The target is a DUF7832 domain-containing protein from Gordonia.

Target sequence: MTYDDAEWHTDSVIDLGLDESAGAIHIAAFMGWACRRGLVPADDHADAIADATSETDRPTGFVATHFVSQINVNNLTPRGNLFAEQCYDAYLRALPGTELMARYDNDYRVPDTWDTVEEIGALLDELYAEWESQGGRLAER

Starting minibinder sequence: MTPEERARELLRELEENADDPEVARAFRRAFTSHSGLSLEALDALPEADVRRIRDALERAVDNAPDAGQKYFYSRALFEVEKYLEAQQ

Modelled complex:
Amino acid sequence: MTYDDAEWHTDSVIDLGLDESAGAIHIAAFMGWACRRGLVPADDHADAIADATSETDRPTGFVATHFVSQINVNNLTPRGNLFAEQCYDAYLRALPGTELMARYDNDYRVPDTWDTVEEIGALLDELYAEWESQGGRLAER
Amino acid sequence: MTPEERARELLRELEENADDPEVARAFRRAFTSHSGLSLEALDALPEADVRRIRDALERAVDNAPDAGQKYFYSRALFEVEKYLEAQQ
């Protein structure tokens, strides 16, 4: 199962006159956040976790290198998959209304930087905390 | 075709066939301008029709076949909701 793929955003970014890598920024933010929060299997993705921690490359380069610009079920721990299954849609729905996105004309125009990853990571932390408060580990909806 | 006529045609397609890649592509082009969803298209419609667009976008988000369509429709939905709140 694939939760997201940068190729699914290509038409949207090209229609806006943007580089194709712009479609991967929110994917990189999710995977960078997941690496930093222990939601990525360390045995299979040690280099990705190290690069997310040291902020190696631009975020879109990071996610292309380690995850083929995708979010797949094999990229996440069992707990990461429970969160993504229940909350990835909420993540996509929430992004347009963020303070970060309000600073740019379009969600795809946000900077390809680890500061962007941190700001989006705050949204993900909020979604994760709310998911946990509703018994996400045990109440799988 | 006027902006109003285009918007009504796209509304009908959105209500009926939002998961069709061609409908999503057509809606994206009509409402994804350089700066986002076209306020001129929404201003050309009665508020009741804008509320129908919002409702159709909610269903389109829920039924989107992939995250690409889901994210695009979520962005459009946000702009339409913001527009409707500004009209109150």

All structures and binding outcomes described here are computed, and none has been tested by experiment.

Step 1 makes the binder substitution Phe72Tyr, and the modelled complex seems more loosely bound. Phe72, in the binder's fifth helix, only grazes target Ser12, and tyrosine does the same. The added hydroxyl finds no steady partner on the target, though the unchanged contact does not explain the loss. The starting design remains the incumbent, the best design so far.

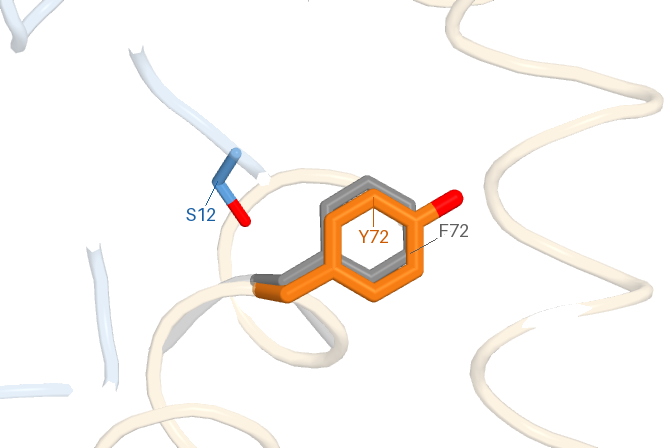
Phe72Tyr beside target Ser12, with the old side chain in gray, the new one in orange and target residues in blue. The close-ups each come from a single predicted structure, whose polar contacts are dashed; the text follows the consensus of the predictions, so the two can differ.

Step 2 tests Asp66Trp, which is predicted to come out far behind the incumbent. Asp66 sits in the loop just before the fifth helix and rests against target Trp8. With tryptophan there, the binder cannot be placed on the target with confidence. The large ring may crowd Trp8 or disturb a turn that suits a short, polar residue. Asp66 stays.

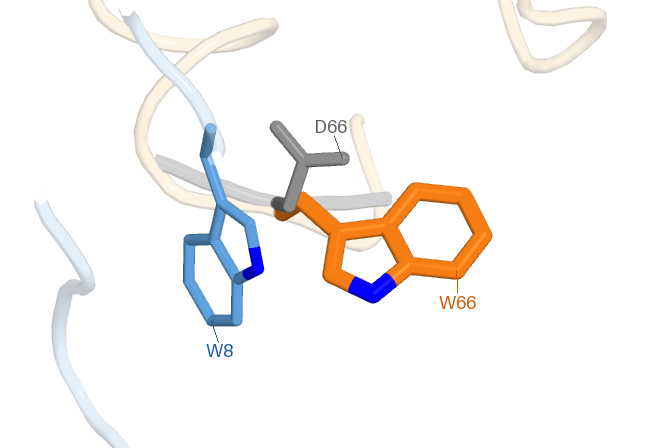
Asp66Trp and target Trp8.

In step 3, with Ala67Asn, predicted engagement of the target wanes sharply. Ala67, at the start of the fifth helix, sets its methyl group against target Asp4 and Trp8. The variant has no reliable bound arrangement, perhaps because a larger, polar amide fits poorly where that methyl lay. Alanine is retained.

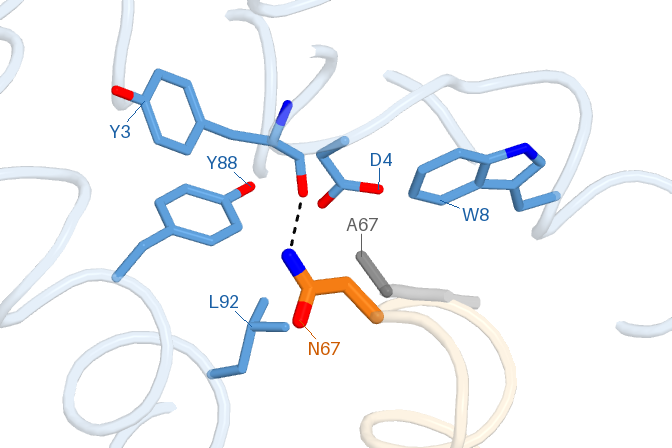
Ala67Asn among target Tyr3, Asp4, Trp8, Tyr88 and Leu92.

What Gly68Trp produces in step 4 is much weaker predicted binding. Gly68, the next residue in the helix, lies just within reach of target Trp8 and His9, and the variant's placement is uncertain. Glycine's lack of a side chain plausibly lets the helix approach closely, whereas an indole ring would hold it away. The substitution is dropped.

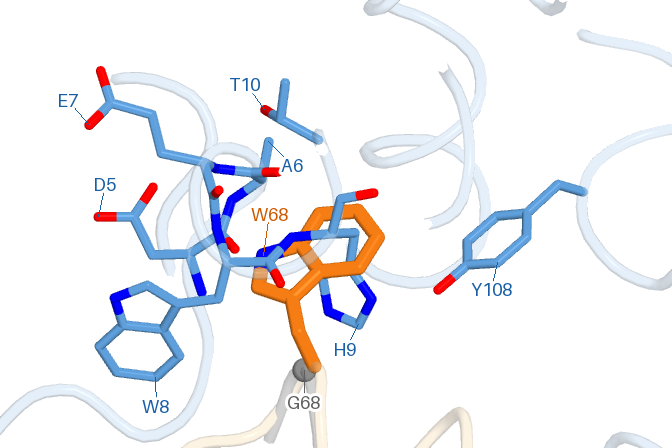
Gly68Trp, overlaid on the incumbent's pose, near target Trp8, His9 and Tyr108.

If Ala67Gly goes ahead, as in step 5, the incumbent is expected to be by far the better binder. Glycine removes the methyl that meets target Asp4 and Trp8, and no dependable complex emerges. Crowding cannot be the cause here. Lost packing and a more flexible helix start are likelier, and Ala67 stays.

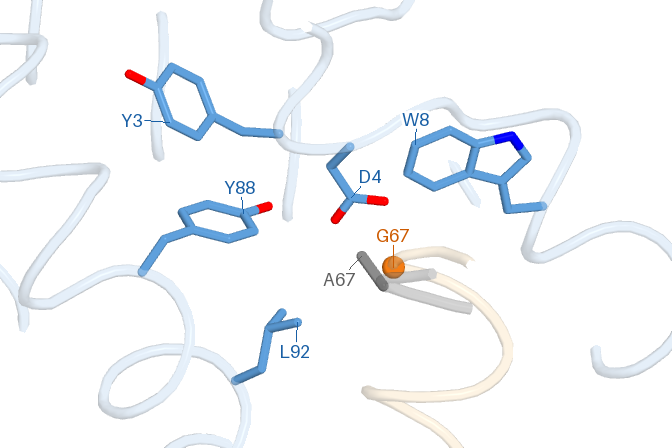
Ala67Gly with target Tyr3, Asp4, Trp8, Tyr88 and Leu92.

With Ala67Leu in step 6, the modelled complex seems far more loosely bound. Leucine is nonpolar and favors helices, as alanine does, yet the fit against target Asp4 and Trp8 gives way to an uncertain pose. Taken together, asparagine, glycine and leucine suggest a space that needs filling but holds little more than a methyl group. The incumbent is unchanged.

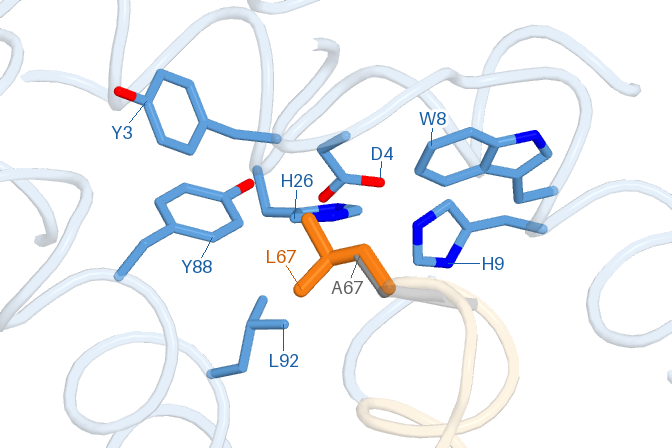
Ala67Leu, overlaid on the incumbent's pose, near target Asp4, Trp8, Tyr88 and Leu92.

Step 7 tests Arg28His/Ser33His/Glu58Trp, which should, by prediction, come out behind the incumbent. Arg28, in the second helix, lies against target Asp11 and Ser12 and forms salt bridges with Asp11 and Asp15. His28 touches and hydrogen-bonds to Ser12 but gives up the bridges. Loop position 33 has no lasting target contact before or after, and position 58, in the fourth helix, only brushes target Arg93 either way. Binder Tyr71 also loses its packing on target His26. The lost charge pairing may matter, but the three effects cannot be separated, and none of the substitutions is kept.

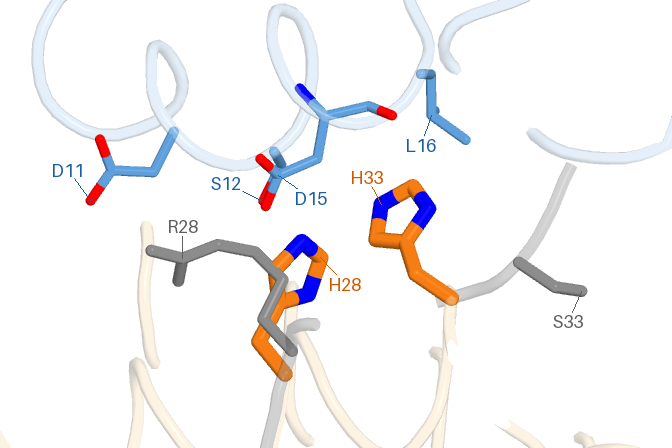
Arg28His and Ser33His with target Asp11, Ser12, Asp15 and Leu16.

In step 8, with His34Gly, predicted engagement of the target intensifies. His34, in the loop after the second helix, only skims target Arg109, and glycine makes no steady contact at all. The contacts therefore do not explain the gain, although glycine may let the loop settle more comfortably. This variant becomes the incumbent.

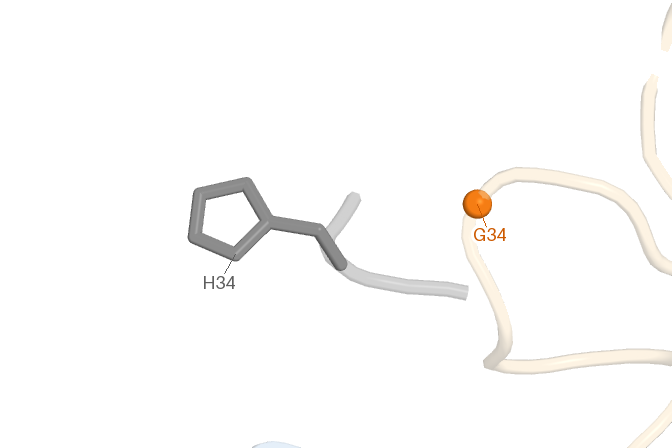
His34Gly in superimposed models, with no target residue close enough to be drawn.

What Phe72His produces in step 9 is weaker predicted binding. Where phenylalanine hardly reaches target Ser12, histidine hydrogen-bonds to it and also leans on target Tyr108. These additions do not account for the decline, and they show that a new contact need not be a net gain. The incumbent keeps Phe72.

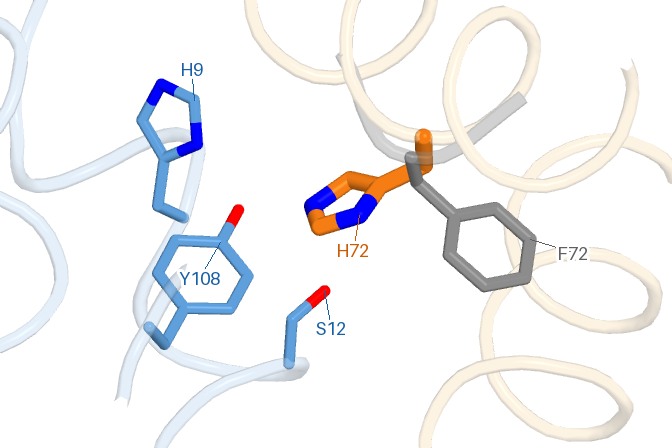
Phe72His with target His9, Ser12 and Tyr108.

If Asp62Glu/Gly68Ser/Lys70Arg goes ahead, as in step 10, the incumbent is expected to be much the better binder. Asp62, in the fourth helix, pairs with target Arg93 in the starting design but has no steady contact in this incumbent. Gly68 lies close to target Trp8 and His9, while Lys70, in the fifth helix, packs against target Asp89 and Leu92 and forms a salt bridge with Asp89. Although both charges are preserved, the variant has no trustworthy pose. Crowding at 68 would agree with the tryptophan result, but serine is not tested alone. All three substitutions are discarded.

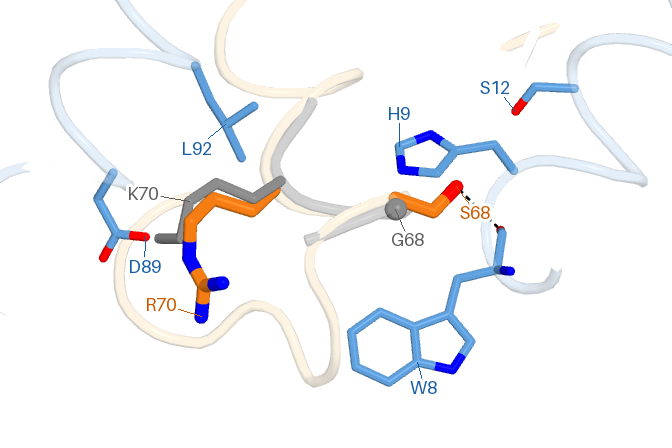
Lys70Arg and Gly68Ser with target Trp8, His9, Ser12, Asp89 and Leu92.

With Phe72Arg in step 11, the modelled complex seems more loosely bound. Arginine turns a glancing contact with target Ser12 into a hydrogen bond, but forms no salt bridge with the nearby target Asp11 or Asp15. Tyrosine, histidine and arginine are all more polar than phenylalanine, so in these designs the cost of shedding water may exceed what they gain. Phe72 stays.

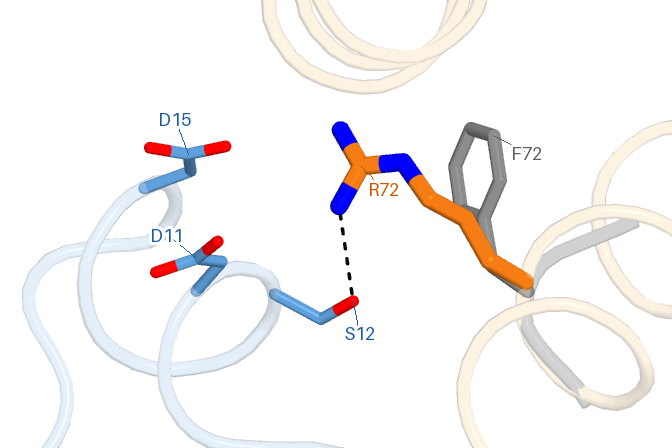
Phe72Arg with target Asp11, Ser12 and Asp15.

Step 12 tests Arg28Asn, which is predicted to come out behind the incumbent. Here Arg28 rests on target Asp11 and Ser12 and is salt-bridged to Asp11, whereas the shorter asparagine offers only a hydrogen bond to Ser12. Binder Arg25 gains packing on Asp11, and binder Phe72 on Ser12, apparently without making up the difference. As in step 7, a small polar group seems a poor exchange for arginine's reach. Arg28 is retained.

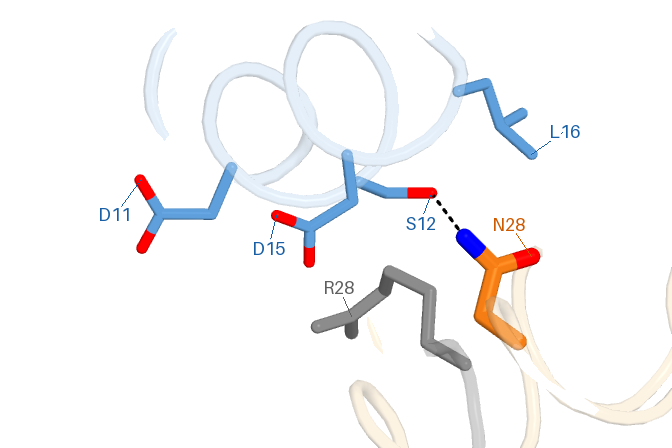
Arg28Asn with target Asp11, Ser12, Asp15 and Leu16.

In step 13, with Lys70Gln, predicted engagement of the target persists about unchanged. Glutamine gives up lysine's salt bridge and packing with target Asp89, but hydrogen-bonds to that residue's backbone and still lies against target Leu92. A positive charge thus appears dispensable at this position. With no clear gain, the incumbent stands.

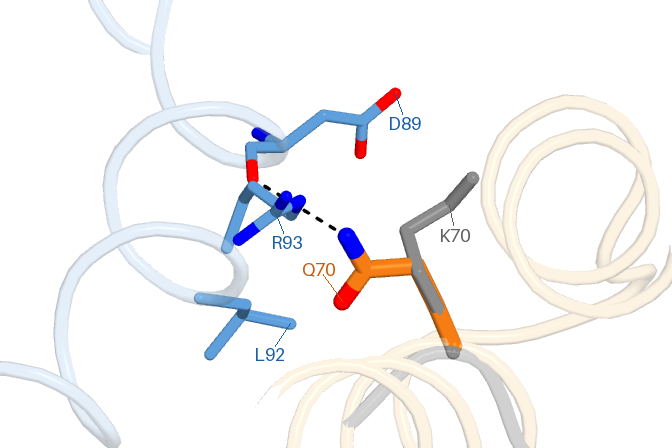
Lys70Gln with target Asp89, Leu92 and Arg93.

What Arg25Phe/Thr32Asp/Asp66Gln produces in step 14 is far weaker predicted binding. In the incumbent, Arg25 of the second helix forms a salt bridge with target Asp11, loop residue Thr32 rests on target Leu16, and Asp66 meets target Trp8. The variant cannot be positioned reliably. It removes a charge pair, puts a carboxylate where threonine met a nonpolar side chain, and alters a loop position that also fared badly with tryptophan. Any of these could be responsible, and none is carried forward.

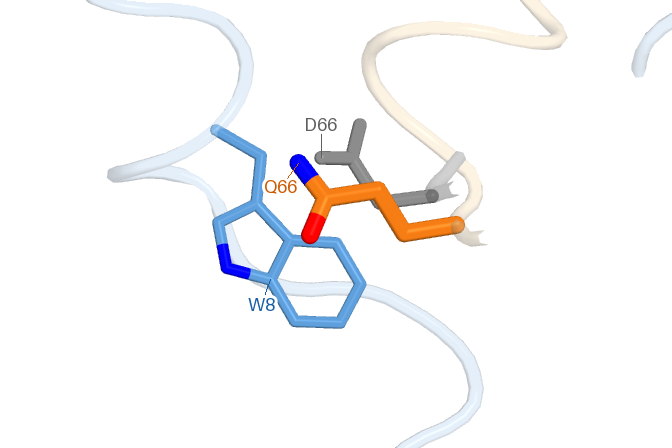
Asp66Gln and target Trp8.

If Arg28Phe/Lys70Val/Phe72His goes ahead, as in step 15, the incumbent is expected to be outperformed. Phe28 abandons arginine's contacts with target Asp11, stays against Ser12 and reaches target Tyr108. Val70 keeps the packing on target Asp89 and Leu92 without the salt bridge. His72 now rests on Ser12 and hydrogen-bonds to both Ser12 and Tyr108. Elsewhere, binder Arg25 gains packing on Asp11, binder Tyr71 loses its contact with target Leu95 and its hydrogen bond to target Asp107, and binder Arg75 no longer lies against Asp107.

Because Phe72His alone was unfavorable, any value it has seems to depend on its neighbors. Phe28 and His72 may complement each other around Tyr108, but no single substitution can be given the credit. All three pass into the new incumbent.

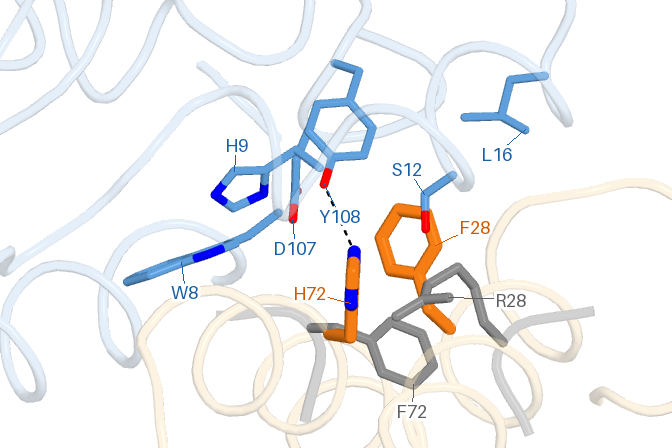
Arg28Phe and Phe72His in superimposed models, with target Trp8, His9, Ser12, Leu16, Asp107 and Tyr108.

With Arg29Glu in step 16, the modelled complex seems more tightly bound. In the incumbent, Arg29 of the second helix touches target Asp15 and forms a salt bridge with it. Glutamate instead puts a negative charge near Asp15, which by itself should be unfavorable. However, binder Arg25 switches its salt bridge from target Asp11 to Asp15, and binder Phe28 gains packing on target Asn106 and Asp107. Phe28 and His72 both lose their packing on target Ser12. The benefit may come from this shift toward the target loop, despite the local repulsion. Glu29 joins the incumbent.

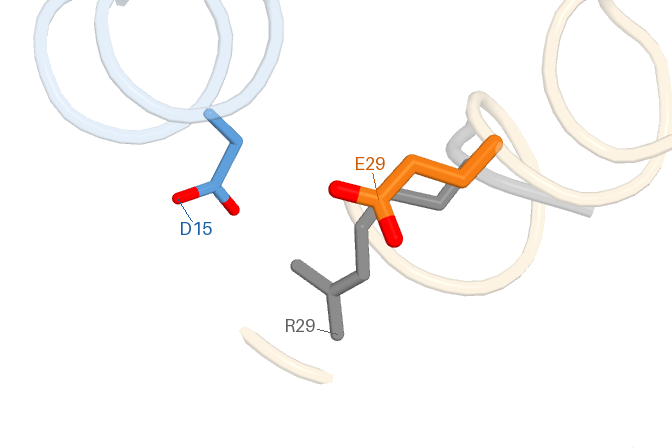
Arg29Glu and target Asp15.

Step 17 tests Glu29Ala/Asp66Gly/Phe78Tyr, which is predicted to come out behind the incumbent. Ala29 removes the like charge near target Asp15 and makes no steady contact, while Gly66 loses the packing on target Trp8. Tyr78, in the fifth helix, covers target Pro96 and Gly97 as phenylalanine did. Binder Phe28 and His72 return to target Ser12, and binder Tyr71 gains packing on target Leu92. Meanwhile Phe28 leaves target Asn106 and Asp107, and binder Thr32 loses a hydrogen bond to Asn106. This partial reversal of step 16 fits the idea that the target loop matters, though the loss at Trp8 could also contribute. The set is rejected.

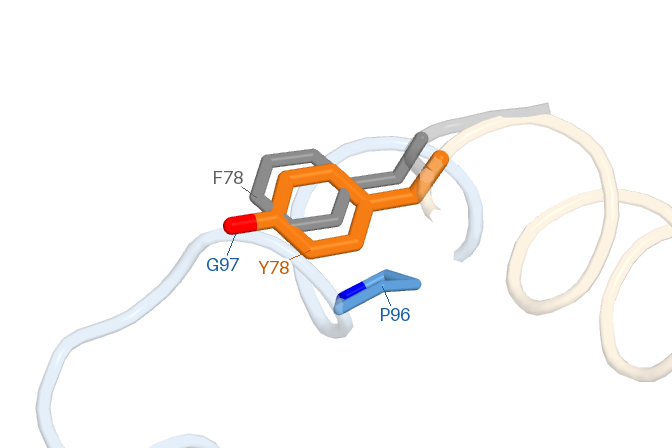
Phe78Tyr with target Pro96 and Gly97.

In step 18, with Leu77Phe, predicted engagement of the target wanes sharply. Leu77, in the fifth helix, has only a marginal contact with target Arg93, and phenylalanine has no steady one. Farther away, binder Ser33 loses a backbone-to-backbone hydrogen bond with target Asp105. The local change seems too small to explain the result, so the bulkier ring may alter the binder's own packing and displace that loop. Leu77 stays.

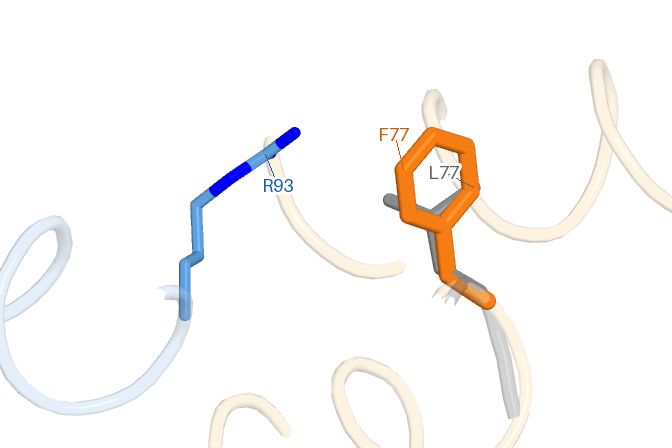
Leu77Phe and target Arg93.

The best design overall is the incumbent from step 16, carrying Arg28Phe/Arg29Glu/His34Gly/Lys70Val/Phe72His. It has a confidently modelled interface and is predicted to bind far better than the starting design.

Final sequence: MTPEERARELLRELEENADDPEVARAFFEAFTSGSGLSLEALDALPEADVRRIRDALERAVDNAPDAGQVYHYSRALFEVEKYLEAQQ

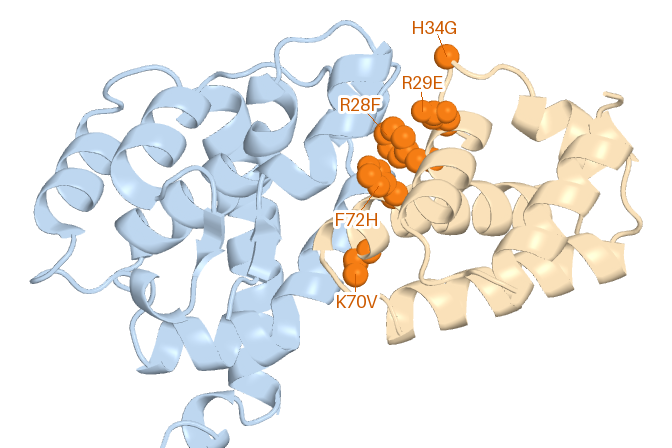
The whole final complex, with the target in pale blue, the binder in pale orange and the side chains that differ from the start as orange spheres.

The predictions favor a binder whose fifth helix begins very close to target Trp8, with aspartate at 66, alanine at 67 and glycine at 68. Along that helix, position 70 needs a side chain that reaches target Leu92, and it need not be charged. Tyr71 lies against target His9, His26, Asp107 and Tyr108, Arg75 pairs with Asp107, and Phe78 covers Pro96 and Gly97. From the fourth helix, Val61 and Asp62 meet target Arg93. These five residues help carry the modelled interface, although none is varied alone.

The predictions also favor a hold on the target's loop from Asp105 to Tyr108. It comes from an aromatic ring at binder position 28 and hydrogen bonds from Thr32, Ser33 and His72, with the histidine favored only alongside Phe28 and Val70. Glycine is preferred to histidine at 34, and glutamate to arginine at 29, where the change leaves Arg25 paired with target Asp15. The substitutions to avoid are bulk at 66, 68 or 77, a larger or smaller residue at 67, small polar residues at 28, and a more polar residue at 72 introduced on its own.